Substitutions in a nanobody against a Synechococcus HEPN domain-containing protein

The target was a HEPN domain-containing protein from Synechococcus: MRTLSTTSDKAKLLDKARHFFVQAEARAREGNLQQAAELIVHGLHCEHRAARLGPQVLQLIKSS

The starting nanobody, numbered sequentially along its chain rather than by an antibody scheme, was: EVQLLESGGGEVQPGGSLRLSCAASGFTVSDEWMSWYRQAPGKQREWVSTILDDGGTLYAESVKGRFTISRDNAKNTLYLQMSSLRAEDTAVYYCAKILDDDDDSLEDSNSWGQGTLVTVKP

Predicted starting complex, target first:
């Protein structure tokens, strides 16, 4: 029996991306723009990996 | 085993050029997001540039227009072409495979080479 692991893994990666972007915003507000840029790259990488885990459509079909 | 070996560093006068190389083994460079970082003595590590798996490139504002990231897929090698070098570019340069966020302990499997020193003489 297959769990929702693919959907869960995608959600974890997107949540991690969100945390990187929150940290990047904090660094930018402090004037640390170089550090903010690095955090944005890592967040985008998390989003890229999430996109490779398969279609978001399966998540919507299963959500009810 | 993932290995990264940087080379091409050296001493250069202001305005000069250098090309850094990063020979990779244990993974395919074109399948990954690959980055250059630098660290001057007594300063925090600084992101320099990233090349994405689709070939897209990103640069820190401090190097945009002066540095070019590229790769040679046949040689599994990442490059950083540096030009118009300034004293502020003096640092040890590291190539890195973007860290895998699946595992907290990635420091032992991939992240960095030993670095190559670039010195821009005053």

All structures and effects on binding described here came from prediction, and none was measured in a laboratory.

The first mutant, T50I in CDR2, was flagged for lower predicted affinity than the starting design. Isoleucine kept threonine's branched shape but added bulk and gave up the hydroxyl. Neither version could be placed reliably on the target, so no contacts explained the loss, and the starting design remained the parent sequence.

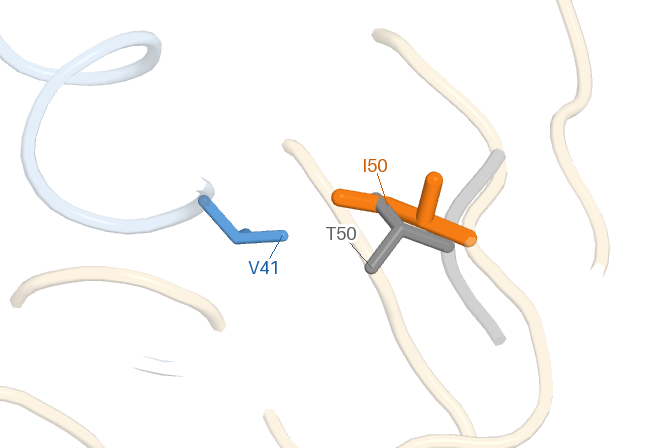
T50I is shown beside target V41, with the old side chain in gray, the new one in orange and the target's residues in blue. Here and below, any dashes link polar atoms that lie close in one sampled model; the discussion ignores those that don't recur across predictions.

The binder was next altered by I98V in CDR3, and its predicted grip on the target loosened. Valine is shorter by one carbon, so the position may have needed more hydrophobic bulk, although that was only a guess while the binding mode stayed uncertain. I98 was retained.

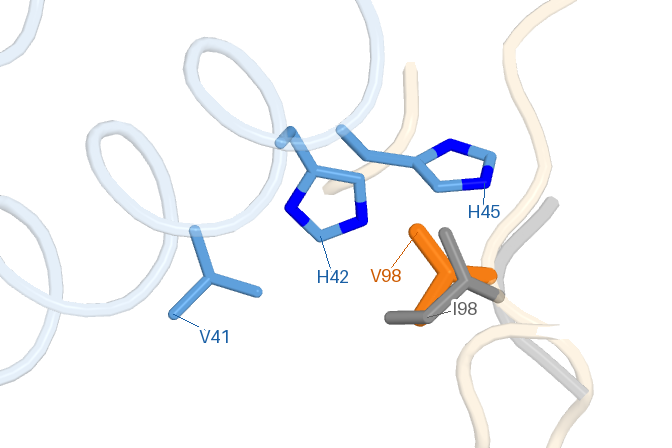
I98V is shown with target V41, H42 and H45.

D31E in CDR1 and D100Q in CDR3 came together, and on this prediction they would have made binding weaker. One lengthened an acidic side chain, and the other exchanged an acid for a neutral amide. With no trustworthy complex before or after, the loss could not be traced to either, and both were dropped.

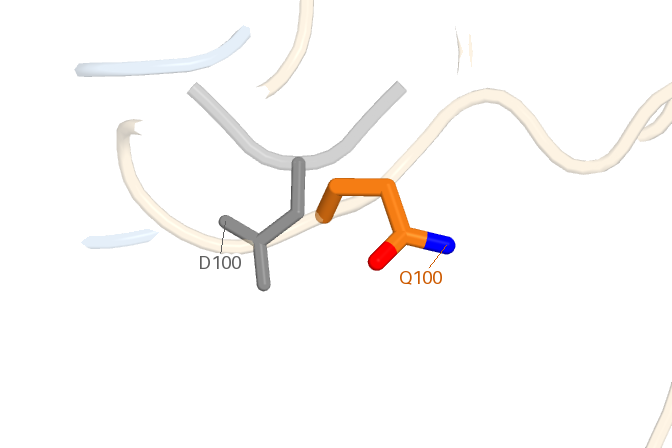
D100Q is shown with the old binder laid onto the new pose, and no target residue near enough to draw.

As far as predicted binding went, D101N in CDR3 was beneficial. The nanobody now settled into a credible position on the target, with N101 making a backbone hydrogen bond to target K16. Asparagine is nearly the same shape as aspartate but uncharged, and this residue sat in a run of aspartates from 100 to 104. Removing a charge may have eased repulsion within the loop and let it adopt a suitable shape. This mutant became the parent sequence.

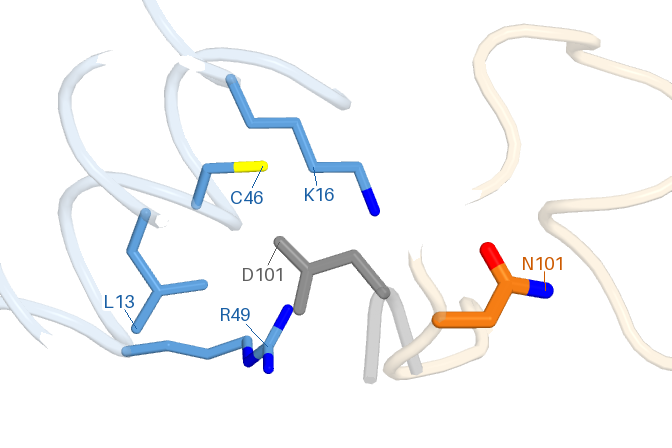
D101N is shown with target L13, K16, C46 and R49.

Scoring L106P in CDR3 suggested poorer binding to the target. The leucine had rested against target E38, L39 and H42, whereas the proline mutant no longer had a well-defined placement. Proline shortens the side chain's reach and restricts the backbone, and the loop as it then stood apparently could not absorb that change. The parent sequence kept L106.

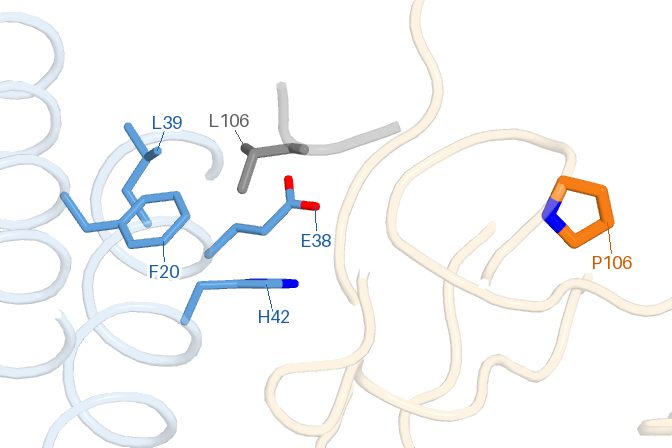
L106P is shown with the mutant laid onto the earlier design's pose, near target F20, E38, L39 and H42.

The CDR3 mutant N110L was flagged for higher predicted affinity. N110 had formed a hydrogen bond with target H42, and the leucine packed against that same histidine instead. A histidine ring offers a flat surface as well as polar nitrogens, and a hydrogen bond in competition with water often yields little net benefit. Covering the ring was plausibly worth more here than bonding to it. L110 was carried forward alongside N101.

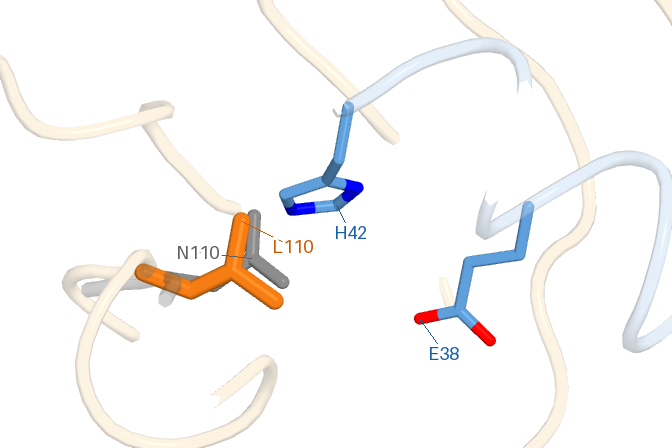
N110L is shown with target E38 and H42.

The new parent sequence was then altered by L106P, and its modelled grip stayed about as it was. The proline lay against target E38, L39 and H42, as the leucine had, and also reached F20, while binder I98 lost its contact with H42. The gain and the loss may have offset each other. The only difference from the earlier proline mutant was L110, so the effect of this substitution evidently depended on the rest of the loop. It was not adopted on this result.

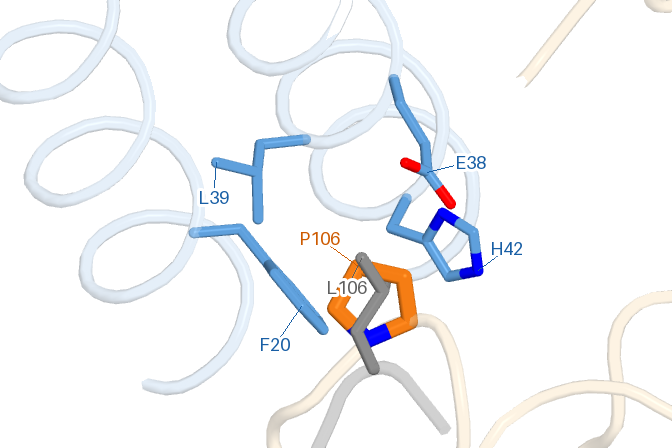
L106P is shown among target F20, E38, L39 and H42.

On the next prediction, W33I in CDR1 would have made binding far weaker. The tryptophan had spread across target V41, L44, H45 and H48, which follow one face of a helix over about two turns. With isoleucine there, no dependable binding mode remained. Both side chains are hydrophobic, so the likely difference was the broad, flat indole, which spans a stretch of helix that a small branched group cannot. W33 stayed.

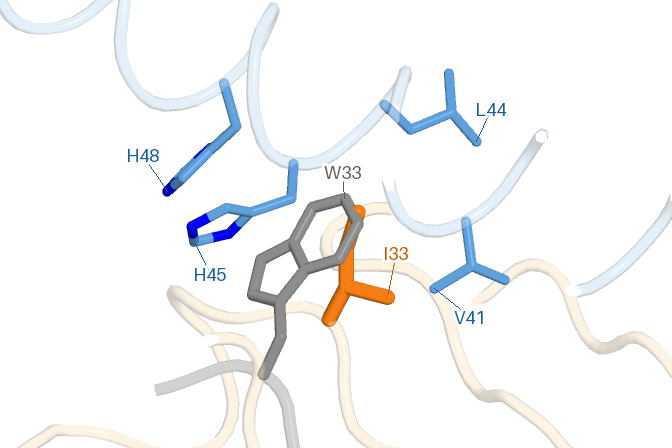
W33I is shown with target V41, L44, H45 and H48.

For computed binding to the target, D108N in CDR3 was essentially neutral. Neither the aspartate nor the asparagine held a persistent contact with the target. Chemically this was the same exchange as D101N, which suggested that removing negative charge from the loop was not useful in itself and that the location mattered. The parent sequence was left alone.

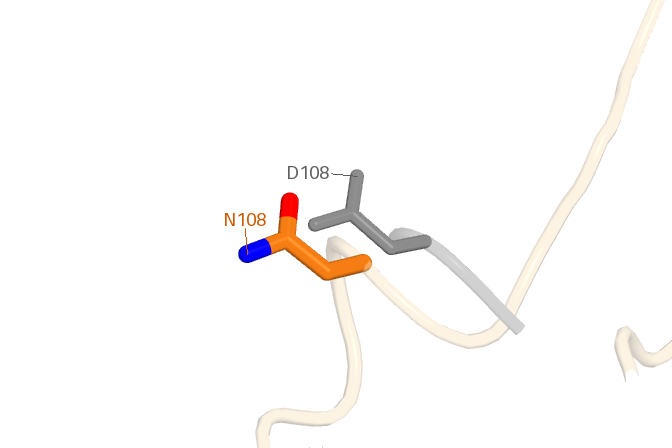
D108N is shown with no target residue close enough to be drawn.

Scoring I98F in CDR3 suggested better binding. The isoleucine had touched target H42 and H45, and the phenylalanine kept both while extending to V41, on the patch also used by binder W33. An aromatic ring is well suited to lying against histidines and a valine, and a preference for bulk would also fit the earlier loss with I98V. Elsewhere in the loop, binder D100 gained a salt bridge with target R52, and N101 lost its backbone hydrogen bond to target K16, so some of the benefit may have come from a shift of CDR3. F98 joined the parent sequence.

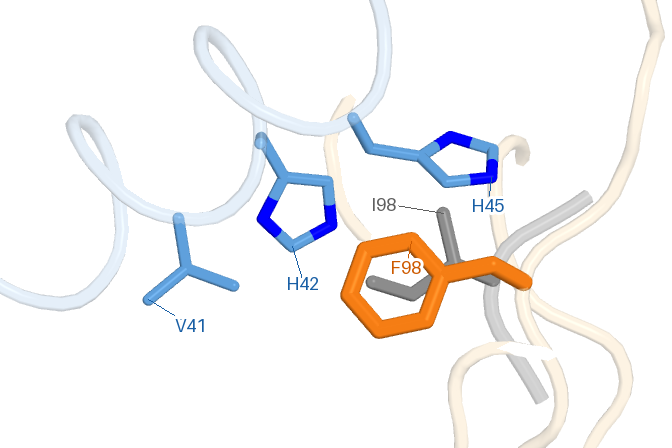
I98F is shown with target V41, H42 and H45.

The mutant S109D, also in CDR3, registered a fall in predicted affinity. The serine had only grazed target H42. The aspartate formed a salt bridge with target K16, but binder L106 lost its packing against target E38. An exposed ion pair often barely repays the cost of shedding water, and another charge in this acidic loop may have disturbed more valuable packing. The substitution was discarded.

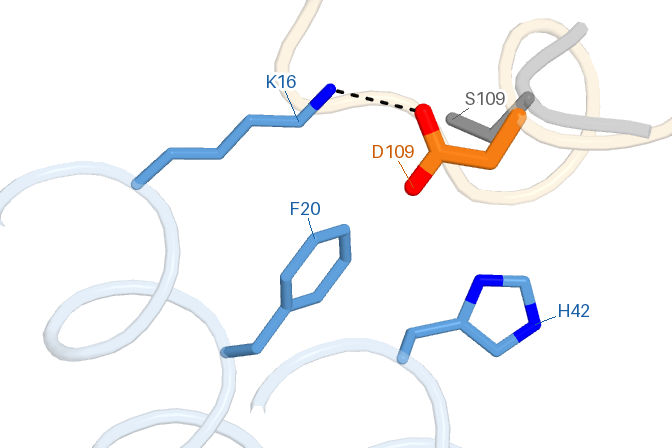
S109D is shown with target K16, F20 and H42.

The binder was altered by D100T and D104S together in CDR3, and its computed hold on the target slackened. D100 had lain against target R49 and formed salt bridges with R49 and R52, whereas threonine offered only a backbone hydrogen bond to R49. D104 had brushed target K16 and F20, and the serine brushed K16 alone. Binder D53 picked up a salt bridge with R52, and L106 again came away from target E38. Losing the acid beside the arginines was a plausible cause, but the two substitutions were not tested apart. Neither was kept.

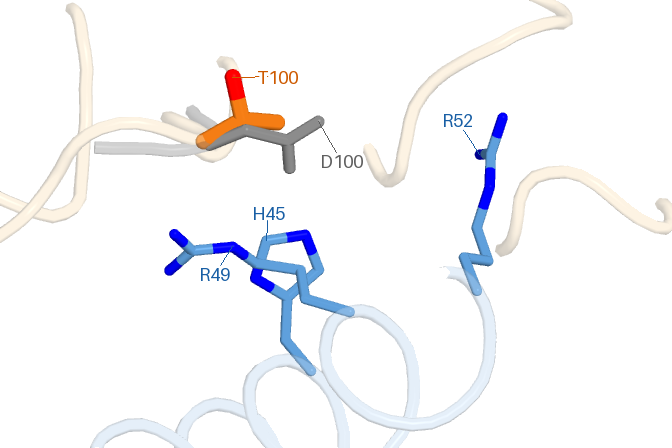
D100T is shown with target H45, R49 and R52.

D53Y and L58F were paired in CDR2, and on this prediction they would have made binding little different. At position 53, a hydrogen bond to target H48 gave way to tyrosine packing against the same residue. At position 58, a glancing contact with target V41 became proper packing, and binder N101 also recovered its backbone hydrogen bond to target K16. The added contacts did not explain the flat result: both substitutions may have been neutral, or one may have cancelled the other. The parent sequence was unchanged.

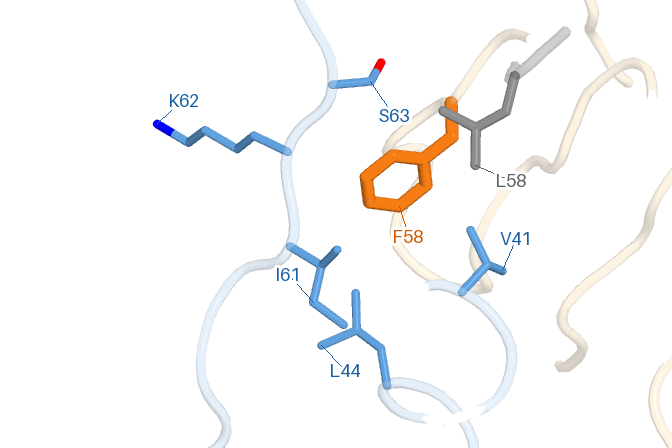
L58F is shown with target V41, L44, I61, K62 and S63.

As far as predicted binding went, W33I, now made with F98 in place, was severely detrimental. The tryptophan had again covered target V41, L44, H45 and H48, and without it the nanobody again had no convincing position. Although binder F98 shared V41 and H45, it apparently could not stand in for the indole. The tryptophan was retained.

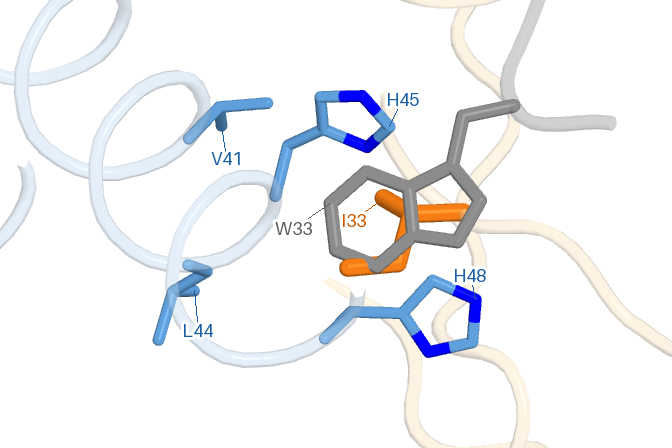
W33I is shown against target V41, L44, H45 and H48.

Scoring L99D in CDR3 suggested roughly unchanged binding. Leucine and aspartate both made only marginal contact with target H45 and R49, and binder S109 gained a hydrogen bond to target H42 with no evident benefit. Tolerance of so large a chemical change implied that this side chain contributed little, even though its neighbours F98 and D100 were both engaged. L99 remained in the parent sequence.

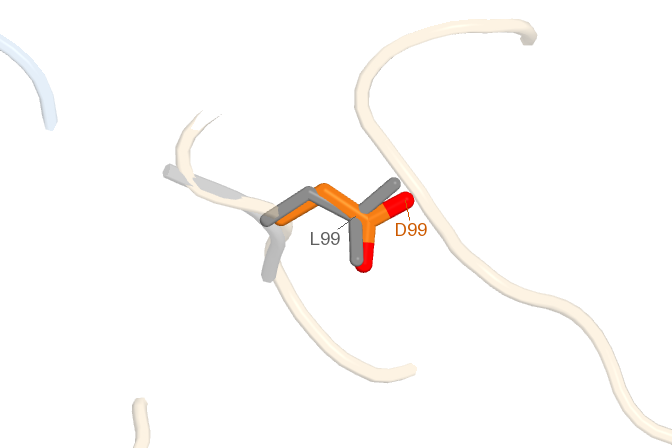
L99D is shown with no target residue near enough to be drawn.

The mutant combining L58F in CDR2 with L106P in CDR3 registered a rise in predicted affinity. Where L58 had scarcely reached target V41, the phenylalanine packed against both V41 and L44. P106 met target F20, E38, L39 and H42, the same residues that L106 contacted by this stage. Fuller cover of the hydrophobic patch could have helped, as could a stiffer loop that kept its contacts. Neither substitution was tried alone in this background, and each had appeared earlier without a gain, so the credit belonged to the pair. Both entered the parent sequence.

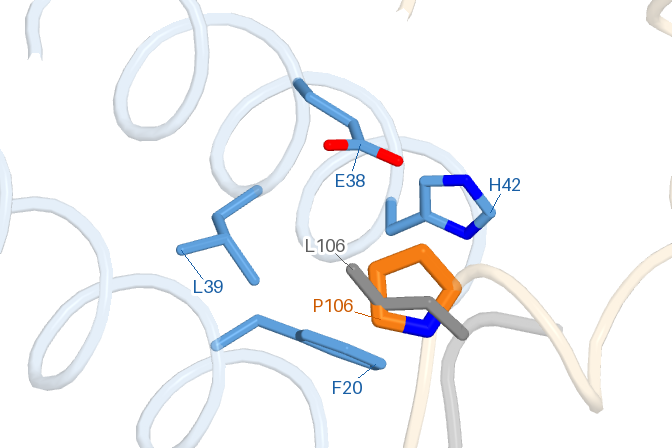
L106P is shown beside target F20, E38, L39 and H42.

The binder was altered by F98P and S109N in CDR3, and its predicted grip loosened greatly. F98 had packed against target V41, H42 and H45, while S109 had lightly touched target F20 and H42. The double mutant could not be positioned with any certainty. Proline removed both the aromatic ring and a backbone hydrogen bond donor at the base of the loop, a plausible source of damage, although a contribution from S109N could not be excluded. Both were rejected.

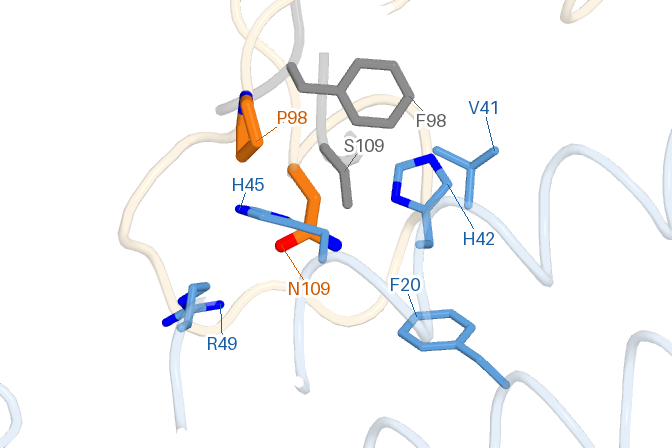
F98P and S109N are shown with target F20, V41, H42, H45 and R49.

The best design overall carried L58F, I98F, D101N, L106P and N110L. It was predicted to bind far better than the starting nanobody, with moderate confidence in the modelled interface. Its sequence was: EVQLLESGGGEVQPGGSLRLSCAASGFTVSDEWMSWYRQAPGKQREWVSTILDDGGTFYAESVKGRFTISRDNAKNTLYLQMSSLRAEDTAVYYCAKFLDNDDDSPEDSLSWGQGTLVTVKP

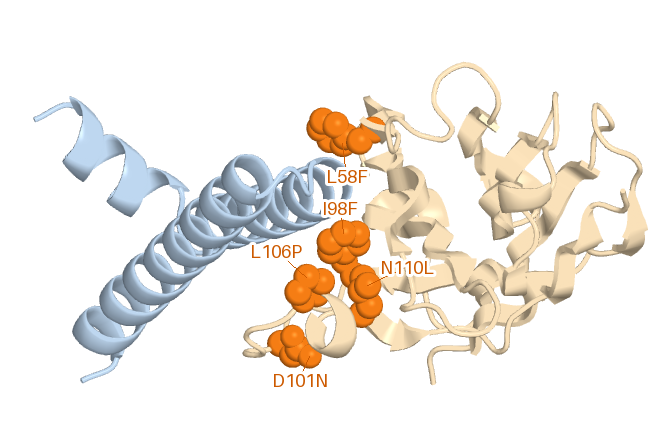
The whole final complex is shown with the target in pale blue, the binder in pale orange and the side chains that differ from the start as orange spheres.

Taken together, the predictions favored a binder that laid large, mostly aromatic side chains along the target's helical face at V41, H42, L44, H45 and H48. The clearest preferences were for tryptophan at binder position 33 and phenylalanine at 98. Leucine at 110 did better against target H42 than a hydrogen-bonding asparagine. F58, over target V41 and L44, and P106, over target F20, E38, L39 and H42, were favored as a pair once the other CDR3 substitutions were in place.

Around that core, the favored design made polar contacts. An aspartate at binder position 100 paired with target R49 and R52, and both double mutants that removed it fared worse. A neutral asparagine was preferred at 101, which in the final model made a backbone hydrogen bond to R49, while binder D102 and D103 made backbone hydrogen bonds to target K16. In CDR2, T50 sat against target V41 and D53 hydrogen-bonded to target H48. The framework also took part, although it was never varied: binder Y37 hydrogen-bonded to target E38 and H42, binder W47 lay against target A37 and E38, and binder E46, W47, A60 and S62 gathered around target Q34.

The predictions argued against shrinking the side chains at binder positions 33 and 98, against aspartate at 109 and, with less structural evidence, against isoleucine at 50. They offered no reward for the changes tried at 99 and 108, which had little or no contact with the target. In general they favored broader packing on the helix, with the D100 salt bridges left intact, over new polar contacts at its margins.